The binder covers a largely helical face of its target, an archaeal AsnC/Lrp ligand binding domain-containing protein. Two helical stretches and the loops that follow them present a hydrophobic patch with a rim rich in lysines. The binder is an antibody Fv, made of a heavy (VH) and a light (VL) variable domain. All structures and binding changes here come from a computational model that assesses predicted interfaces, and none is measured.

Target sequence: MQALVYIRTEPGKALKLLDAVKKVPGVHVAFATTGRFDIVARIEAADLKTLGDAIVSKIQKLPGVKYTETSLIVA

Starting design: VH: QVQLLESGAVLARPGTSVKISCKASGFSIKYYSIHWVKQRPGQGLEWIGGNSPKNGEIMYDPKFQGRVTITADTSTSTVFMELSSLRSEDTAVYYCAREWATIDMYWGQGTLVTVSS VL: DIQMTQSPSSLSASVGDRVTITCKASQDISDFLSWYQQKPEKAPKSLIYYAENLEDGVPSRFSGSGSGTDYTLTISSLQPEDFATYYCLQDKSDLFTFGGGTKVEIK

Predicted structure:
């Protein structure tokens, strides 16, 4: 399954944190963006539990992450 | 309950090969990078290779390229490192270590390889 | 490839001393630097990740600082259990590089 993970960062941290997000297992692509969120990543995981427990929760522990929102890709 | 258990000490002759195992428990090796690190007696730590966190490809330090093969068996949760054409300077402790995006580093106990003629 | 120069290679200190260890990278590593402690005949133990973040269970007397190419590990008040060898590691690139190590010995 695939998802988009939207990441809001501490001010001034987006570009450094983008490099860290690109190292996350299962991340296919990641971009720094404008708007409500600072980074968007497209992520592949085996199931919802893996996405939440092994990927999203660990992204939230990266230094400079304020919070995340996850959208499943359905089409 | 995270554990990396390496295979036992090996005594080998120059020119032969050794294959070391690293059995993981308490986590899925599918979602972590596994690295191998060499330490000669009284010397520092030297990275050998591991899978890339970006795409899962195996990367090797150029010093070891061509002599080292890193493989994994996800069904047994075991990672292997094979070192060929052994020399006396390959006498060292070899560690496996897991890593997730530069965090969650955890080390095996190390495997002593002794190369003697 | 990125070279890591760690200094000093050894130092002698007393319990209670402030100890400072440095690592210098040949190019900007953007805080992709970690610190490890190793005691004789033991596996390394992770201390600090992303230059300044303490691993769980690591005493607060350890701290990391720095940016760009220059990074520092500080032990604010050395304890008997802190006599060990310390290593930095860069993982900015796919080819990881350890510093040469710093042996901290009792004076």

Numbering runs sequentially along each chain, not by an antibody scheme. Binder residues carry VH or VL, and unprefixed residues belong to the target. Each variant is compared with the baseline, the best design up to that point.

At the start, VH W100 in CDR-H3 lies against V24, P25, K58, I59 and L62, while VH A101 touches K23 and V24. VL F32 rests on D19, A20 and K23, and VL Y49, VL Y50 and VL N53 gather around P63. Salt bridges join VH D104 to K58, VL D31 to K16 and VL K92 to D19.

Combining VH P53Q, VL S30I and VL S93D is expected to lower affinity sharply. VH P53, in CDR-H2, lies against K23, whereas VL S30 in CDR-L1 and VL S93 in CDR-L3 only graze K16 and K23, respectively. The model cannot place the variant with confidence, so its new contacts are unknown. Trading a rigid proline for flexible glutamine may loosen the loop, but any of the three substitutions could be responsible.

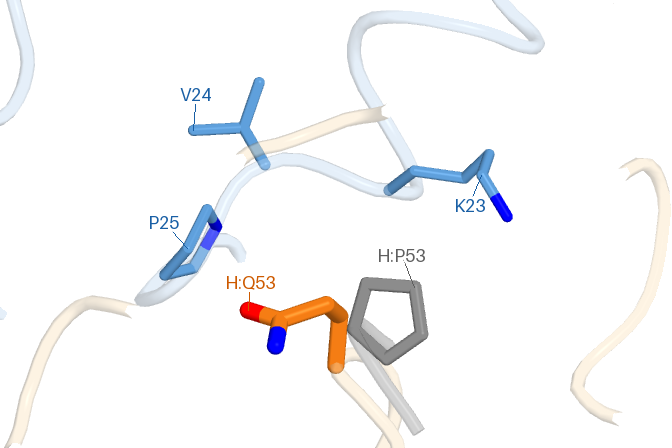
VH P53Q beside K23, V24 and P25, with the old side chain in gray, the new one in orange and target residues in blue. These views use one predicted model apiece and draw its polar contacts as dashes; the description keeps to bonds found in a majority of the models.

The variant with VH W100L, VL S30L and VL K92H is probably far looser than the baseline. Leucine is hydrophobic but cannot span as much of the central patch as tryptophan, and a mostly neutral histidine is a poor stand-in for the lysine that pairs with D19. VL S30L adds bulk near K16. With no reliable pose, these remain possible explanations only.

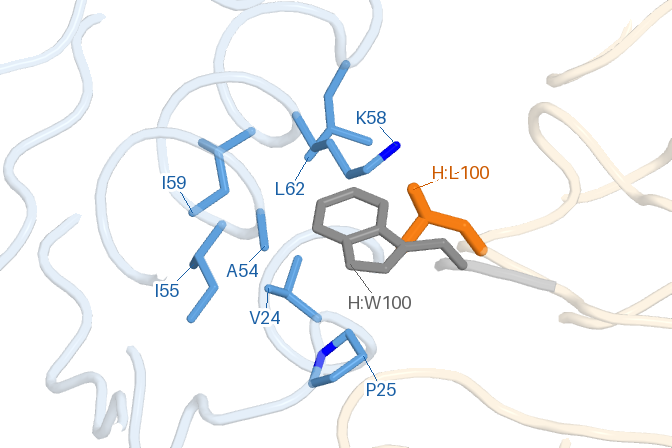
VH W100L, laid onto the earlier pose, with V24, P25, I55, K58, I59 and L62.

As a result of VH P53Y and VH A101Y, predicted affinity decreases steeply. Both original residues are compact and touch K23, and the alanine also meets V24. Two aromatic rings may be more than this space can hold, although the pose is too uncertain to show a clash.

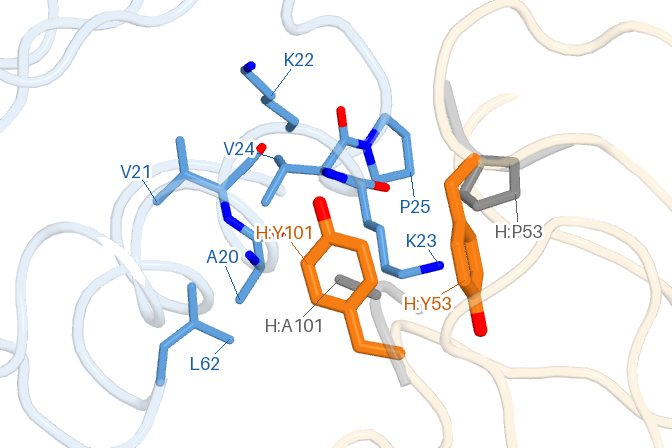
VH A101Y and VH P53Y, laid onto the earlier pose, with the target stretch from A20 to P25 and with L62.

If the binder takes on VH A101N and VL S30D, the complex is predicted to form much less readily. An aspartate near K16 looks reasonable on charge alone, but asparagine puts a larger, polar group where a methyl meets K23 and V24. Again no dependable pose emerges, and the two effects cannot be separated.

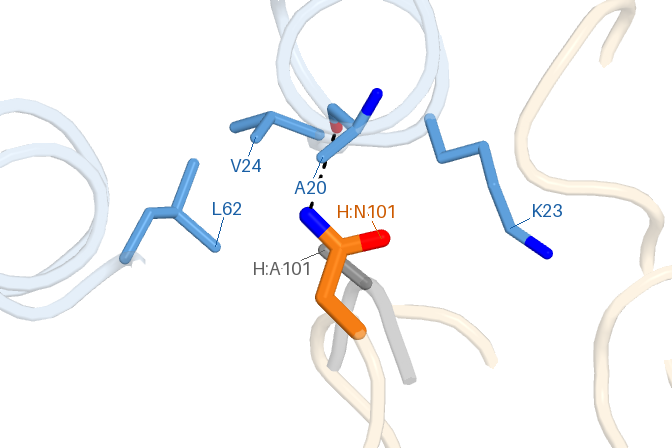
VH A101N with A20, K23, V24 and L62.

For the variant carrying VH W100E, VL D31G and VL K92R, the modelled interface binds far worse. Glutamate replaces the broad ring on the hydrophobic patch with a charge that is costly to bury. Glycine removes the carboxylate paired with K16, while arginine keeps the charge facing D19. The first two are the likelier liabilities, though the binder cannot be reliably positioned.

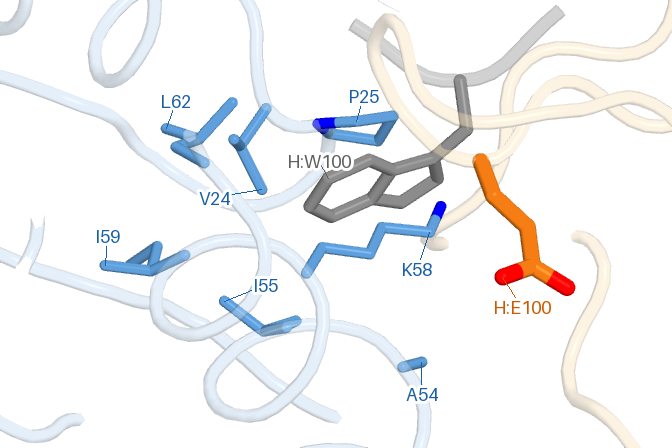
VH W100E with V24, P25, I55, K58, I59 and L62.

VH W100E together with VL S30T and VL D91Q is expected to lower affinity. Threonine is a modest change near K16. VL D91, in CDR-L3, hydrogen-bonds to K23 through its backbone, which glutamine could also do in principle. The pose is again uncertain, and the loss of tryptophan, shared with the previous variant, is the natural suspect.

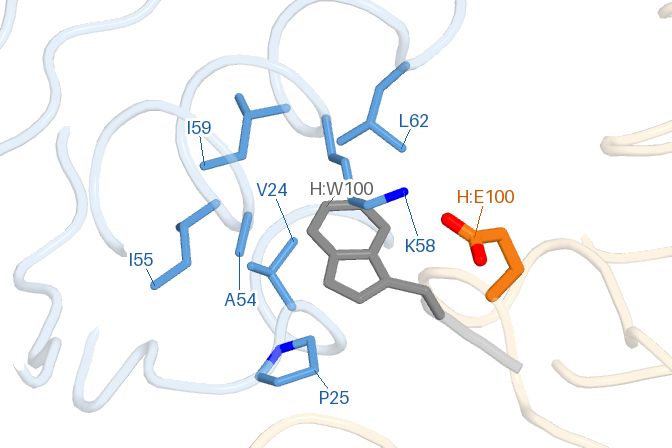
VH W100E, laid onto the earlier pose, with V24, P25, I55, K58, I59 and L62.

With VH K54V and VL Y50F, the complex is probably tighter than the baseline, according to the model. VH position 54, in CDR-H2, only brushes K22 and V27 as either lysine or valine. In CDR-L2, VL F50 keeps the tyrosine's contacts with A20 and P63 but not with L62. Elsewhere VH W100 gains I55 and VH I103 gains L62, while VH T102 leaves K23. Shedding a positive charge near a lysine, or a hydroxyl beside nonpolar residues, could each help. Both substitutions enter the baseline.

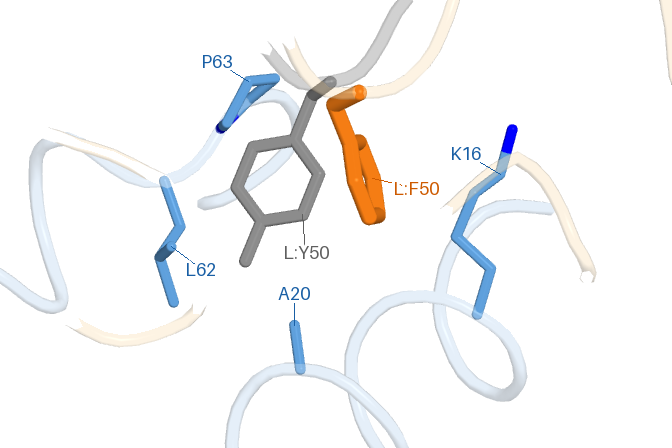
VL Y50F with K16, A20, L62 and P63.

Following VH S28N, VH S52N and VL K92Y, computed affinity increases. The two VH positions, in CDR-H1 and CDR-H2, make no lasting contact before or after. VL Y92 gives up the salt bridge to D19 but retains a backbone hydrogen bond to K23, so that bridge appears dispensable. Meanwhile VH P53 moves from K23 to P25, and VH V54 settles against V27. A reseated CDR-H2 may contribute, but no single substitution can be credited. All three are carried forward.

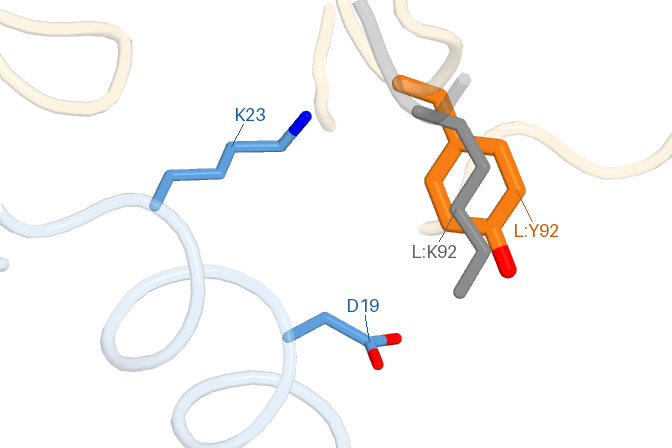
VL K92Y with D19 and K23.

If CDR-H3 receives VH I103V and VH D104N, the complex is predicted to form less readily. The shorter valine touches K61 instead of L62, and neutral asparagine loses the salt bridge to K58. The whole pose shifts. VH K30 pairs with D47 and VH Y31 reaches K49 and D53, but VH Y32 loses its hydrogen bond to K58, VH P53 leaves P25 and VH V54 leaves K23. The original pair may help hold the binder in register, and the baseline keeps it.

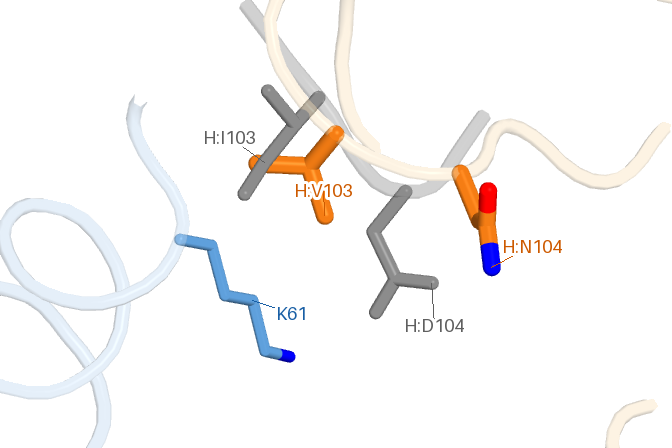
VH I103V and VH D104N near K61, with the old binder laid onto the new pose.

For the VL F96W variant, the modelled interface binds better. Neither ring at this CDR-L3 position steadily touches the target. VH Y31 gains contact with A54, and VH V54 loses V27. This part of CDR-L3 usually lies near the junction of VH and VL, so the larger ring may adjust how the loops sit, but the contacts offer no direct explanation. VL W96 joins the baseline.

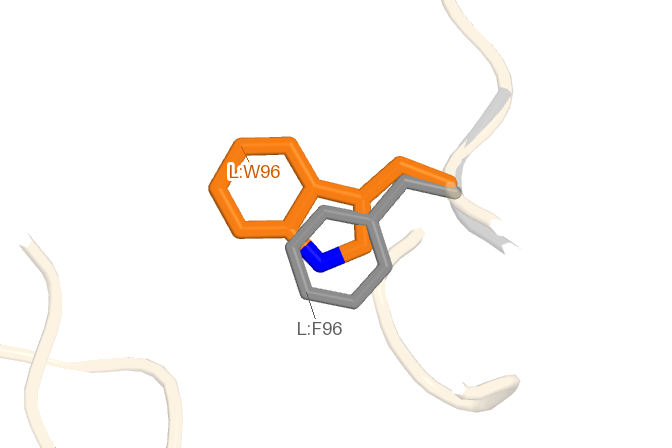
VL F96W, with no target residue close enough to be drawn.

VH E99Q is expected to raise affinity. The residue sits in CDR-H3 just before VH W100 and has no persistent target contact in either form. VH V54 regains V27, and VL E52 forms a salt bridge with K13. Glutamine keeps roughly the shape of glutamate without its charge, which may suit a sheltered site at the base of the loop. The apparently indirect gain is kept.

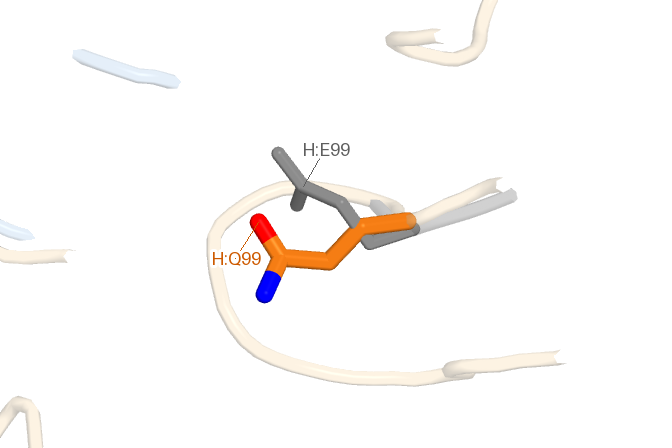
VH E99Q, with no target residue near enough to appear.

The VH E57K variant is probably indistinguishable from the baseline in predicted binding. Neither side chain at this CDR-H2 position engages the target. Even opposite a lysine-rich surface, a charge reversal seems to matter little when it lies outside the interface. The baseline retains VH E57.

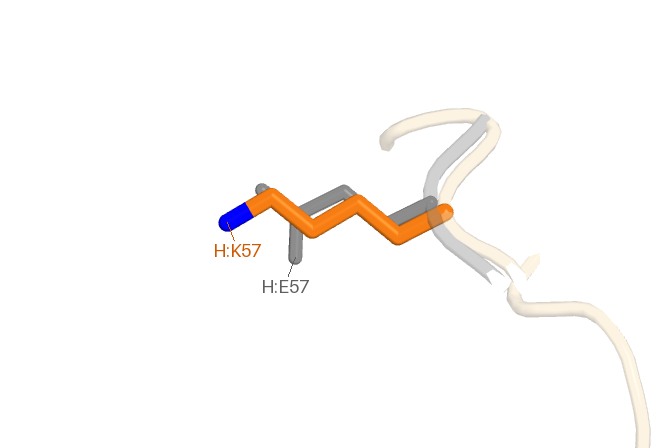
VH E57K, with no target residue within drawing range.

As a result of VH V54F, predicted affinity falls sharply. In the current baseline, valine fits against K23 and V27. Phenylalanine instead reaches P25, G26, H28 and E44, while VH P53 loses P25 and the bridge from VL E52 to K13 breaks. The ring seems too large for the valine's niche, and the surface it finds does not make up for the disturbance. VH V54 stays.

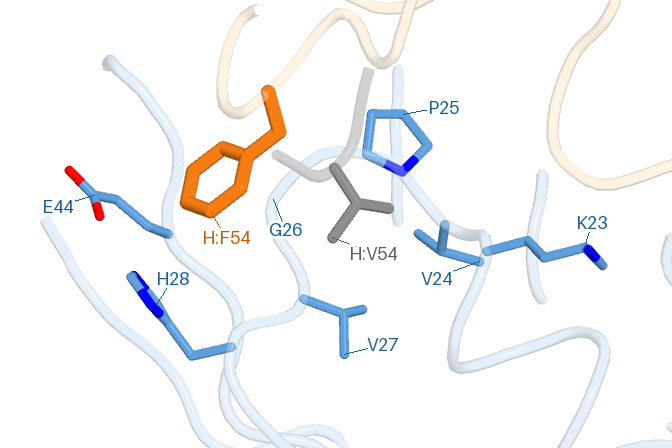
VH V54F with the target stretch from K23 to H28 and with E44.

If the binder undergoes VH Y32E, VH W100L and VL S30E, the complex is expected to form far less readily. All three positions are engaged in the baseline. VH Y32, in CDR-H1, hydrogen-bonds to K58, and VL S30 now does so to D19. VH W100 covers the hydrophobic patch and bonds to the backbone of A54. Leucine cannot make that side-chain bond, and VL E30 could repel D19, but there is no trustworthy pose against which to check either idea.

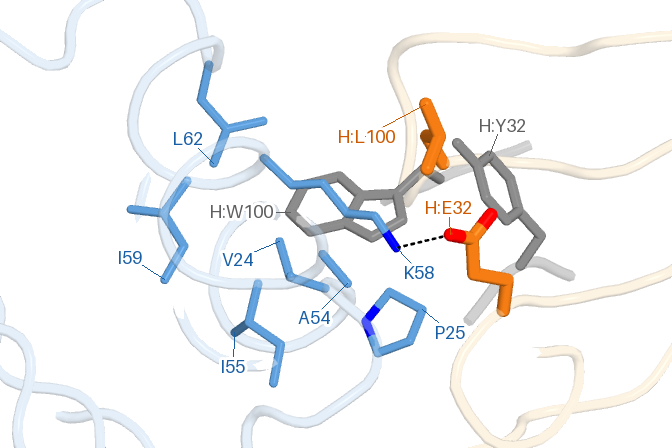
VH W100L and VH Y32E with V24, P25, A54, I55, K58, I59 and L62.

For the VH A101S variant, the modelled interface binds far worse. Serine exchanges the alanine's packing against K23 and V24 for a hydrogen bond to the backbone of A20, and the backbone bond from VL D91 to K23 disappears. Here a lone substitution shows how sensitive the site is to one added hydroxyl. It appears to need a small, nonpolar side chain, which also fits the earlier tyrosine and asparagine variants. The alanine remains.

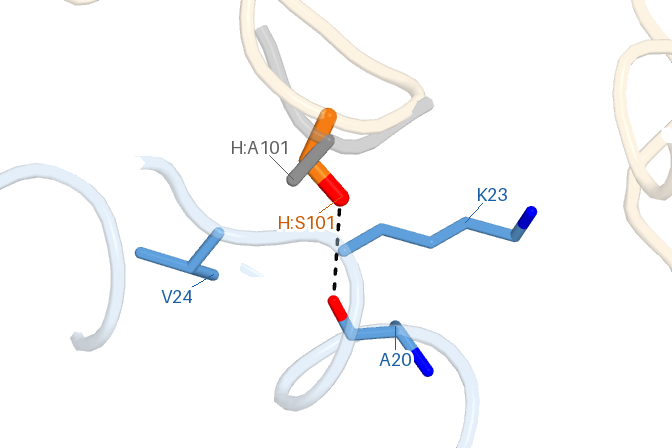
VH A101S with A20, K23 and V24.

VH Y32D with VH P53I is expected to lower affinity greatly. Aspartate turns the hydrogen bond to K58 into a salt bridge, but VH D104 loses its own bridge to that lysine, so one pairing merely replaces another. Isoleucine fails to keep the proline's contact with P25. VH V54 slides from K23 and V27 to P25, VH N55 bonds to the backbone of G26, and VH Y31 gains I55. Competition for K58 and a displaced CDR-H2 may both contribute, and neither substitution is kept.

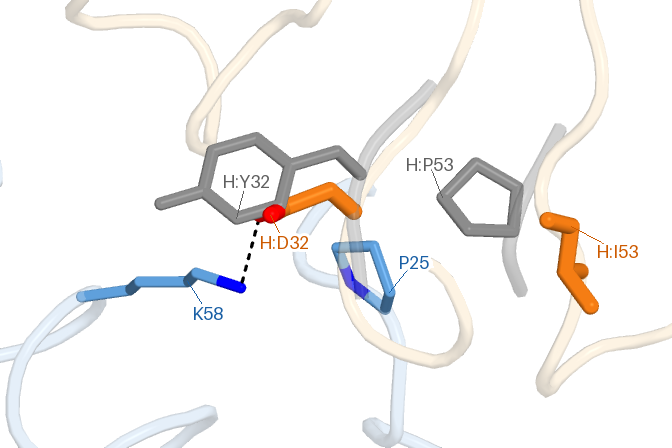
VH Y32D and VH P53I with P25 and K58.

The best design overall is therefore the baseline reached with VH E99Q. It carries VH S28N, VH S52N, VH K54V and VH E99Q, along with VL Y50F, VL K92Y and VL F96W. It is predicted to bind far better than the start, and its interface is modelled with confidence.

Final design: VH: QVQLLESGAVLARPGTSVKISCKASGFNIKYYSIHWVKQRPGQGLEWIGGNNPVNGEIMYDPKFQGRVTITADTSTSTVFMELSSLRSEDTAVYYCARQWATIDMYWGQGTLVTVSS VL: DIQMTQSPSSLSASVGDRVTITCKASQDISDFLSWYQQKPEKAPKSLIYFAENLEDGVPSRFSGSGSGTDYTLTISSLQPEDFATYYCLQDYSDLWTFGGGTKVEIK

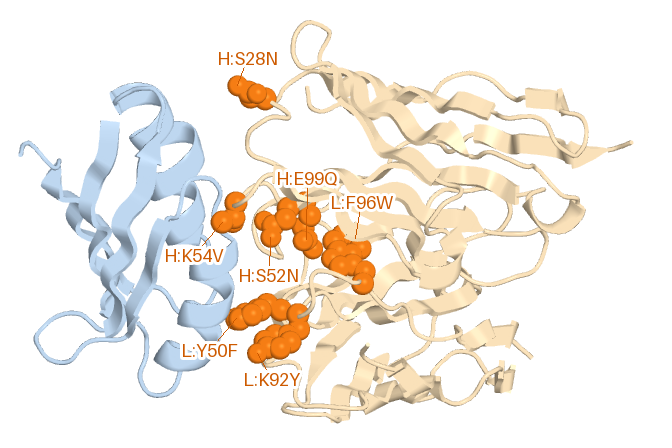
The whole final complex, with the target in pale blue, the binder in pale orange and side chains that differ from the start as orange spheres.

On this target, the predictions favor a broad aromatic at VH 100, covering V24, P25, I55, I59 and L62, beside a small nonpolar alanine at VH 101. They favor compact residues in CDR-H2, with VH P53 on P25 and VH V54 against K23 and V27. Around the rim, the preferred design holds K58 with VH Y32 and VH D104, and pairs VL D31 with K16 and VL E52 with K13. It sets VH I103 against K61 and L62, and lays VL aromatics over D19, A20, K23 and P63. Just behind the interface, VL W96 and neutral VH Q99 are each favored.

The predictions argue most directly against a hydroxyl at VH 101 and a bulky ring at VH 54. They also discourage replacing VH W100 or VH P53, neutralizing VH D104, or crowding a second acid onto K58, although those changes were made only in combination with others.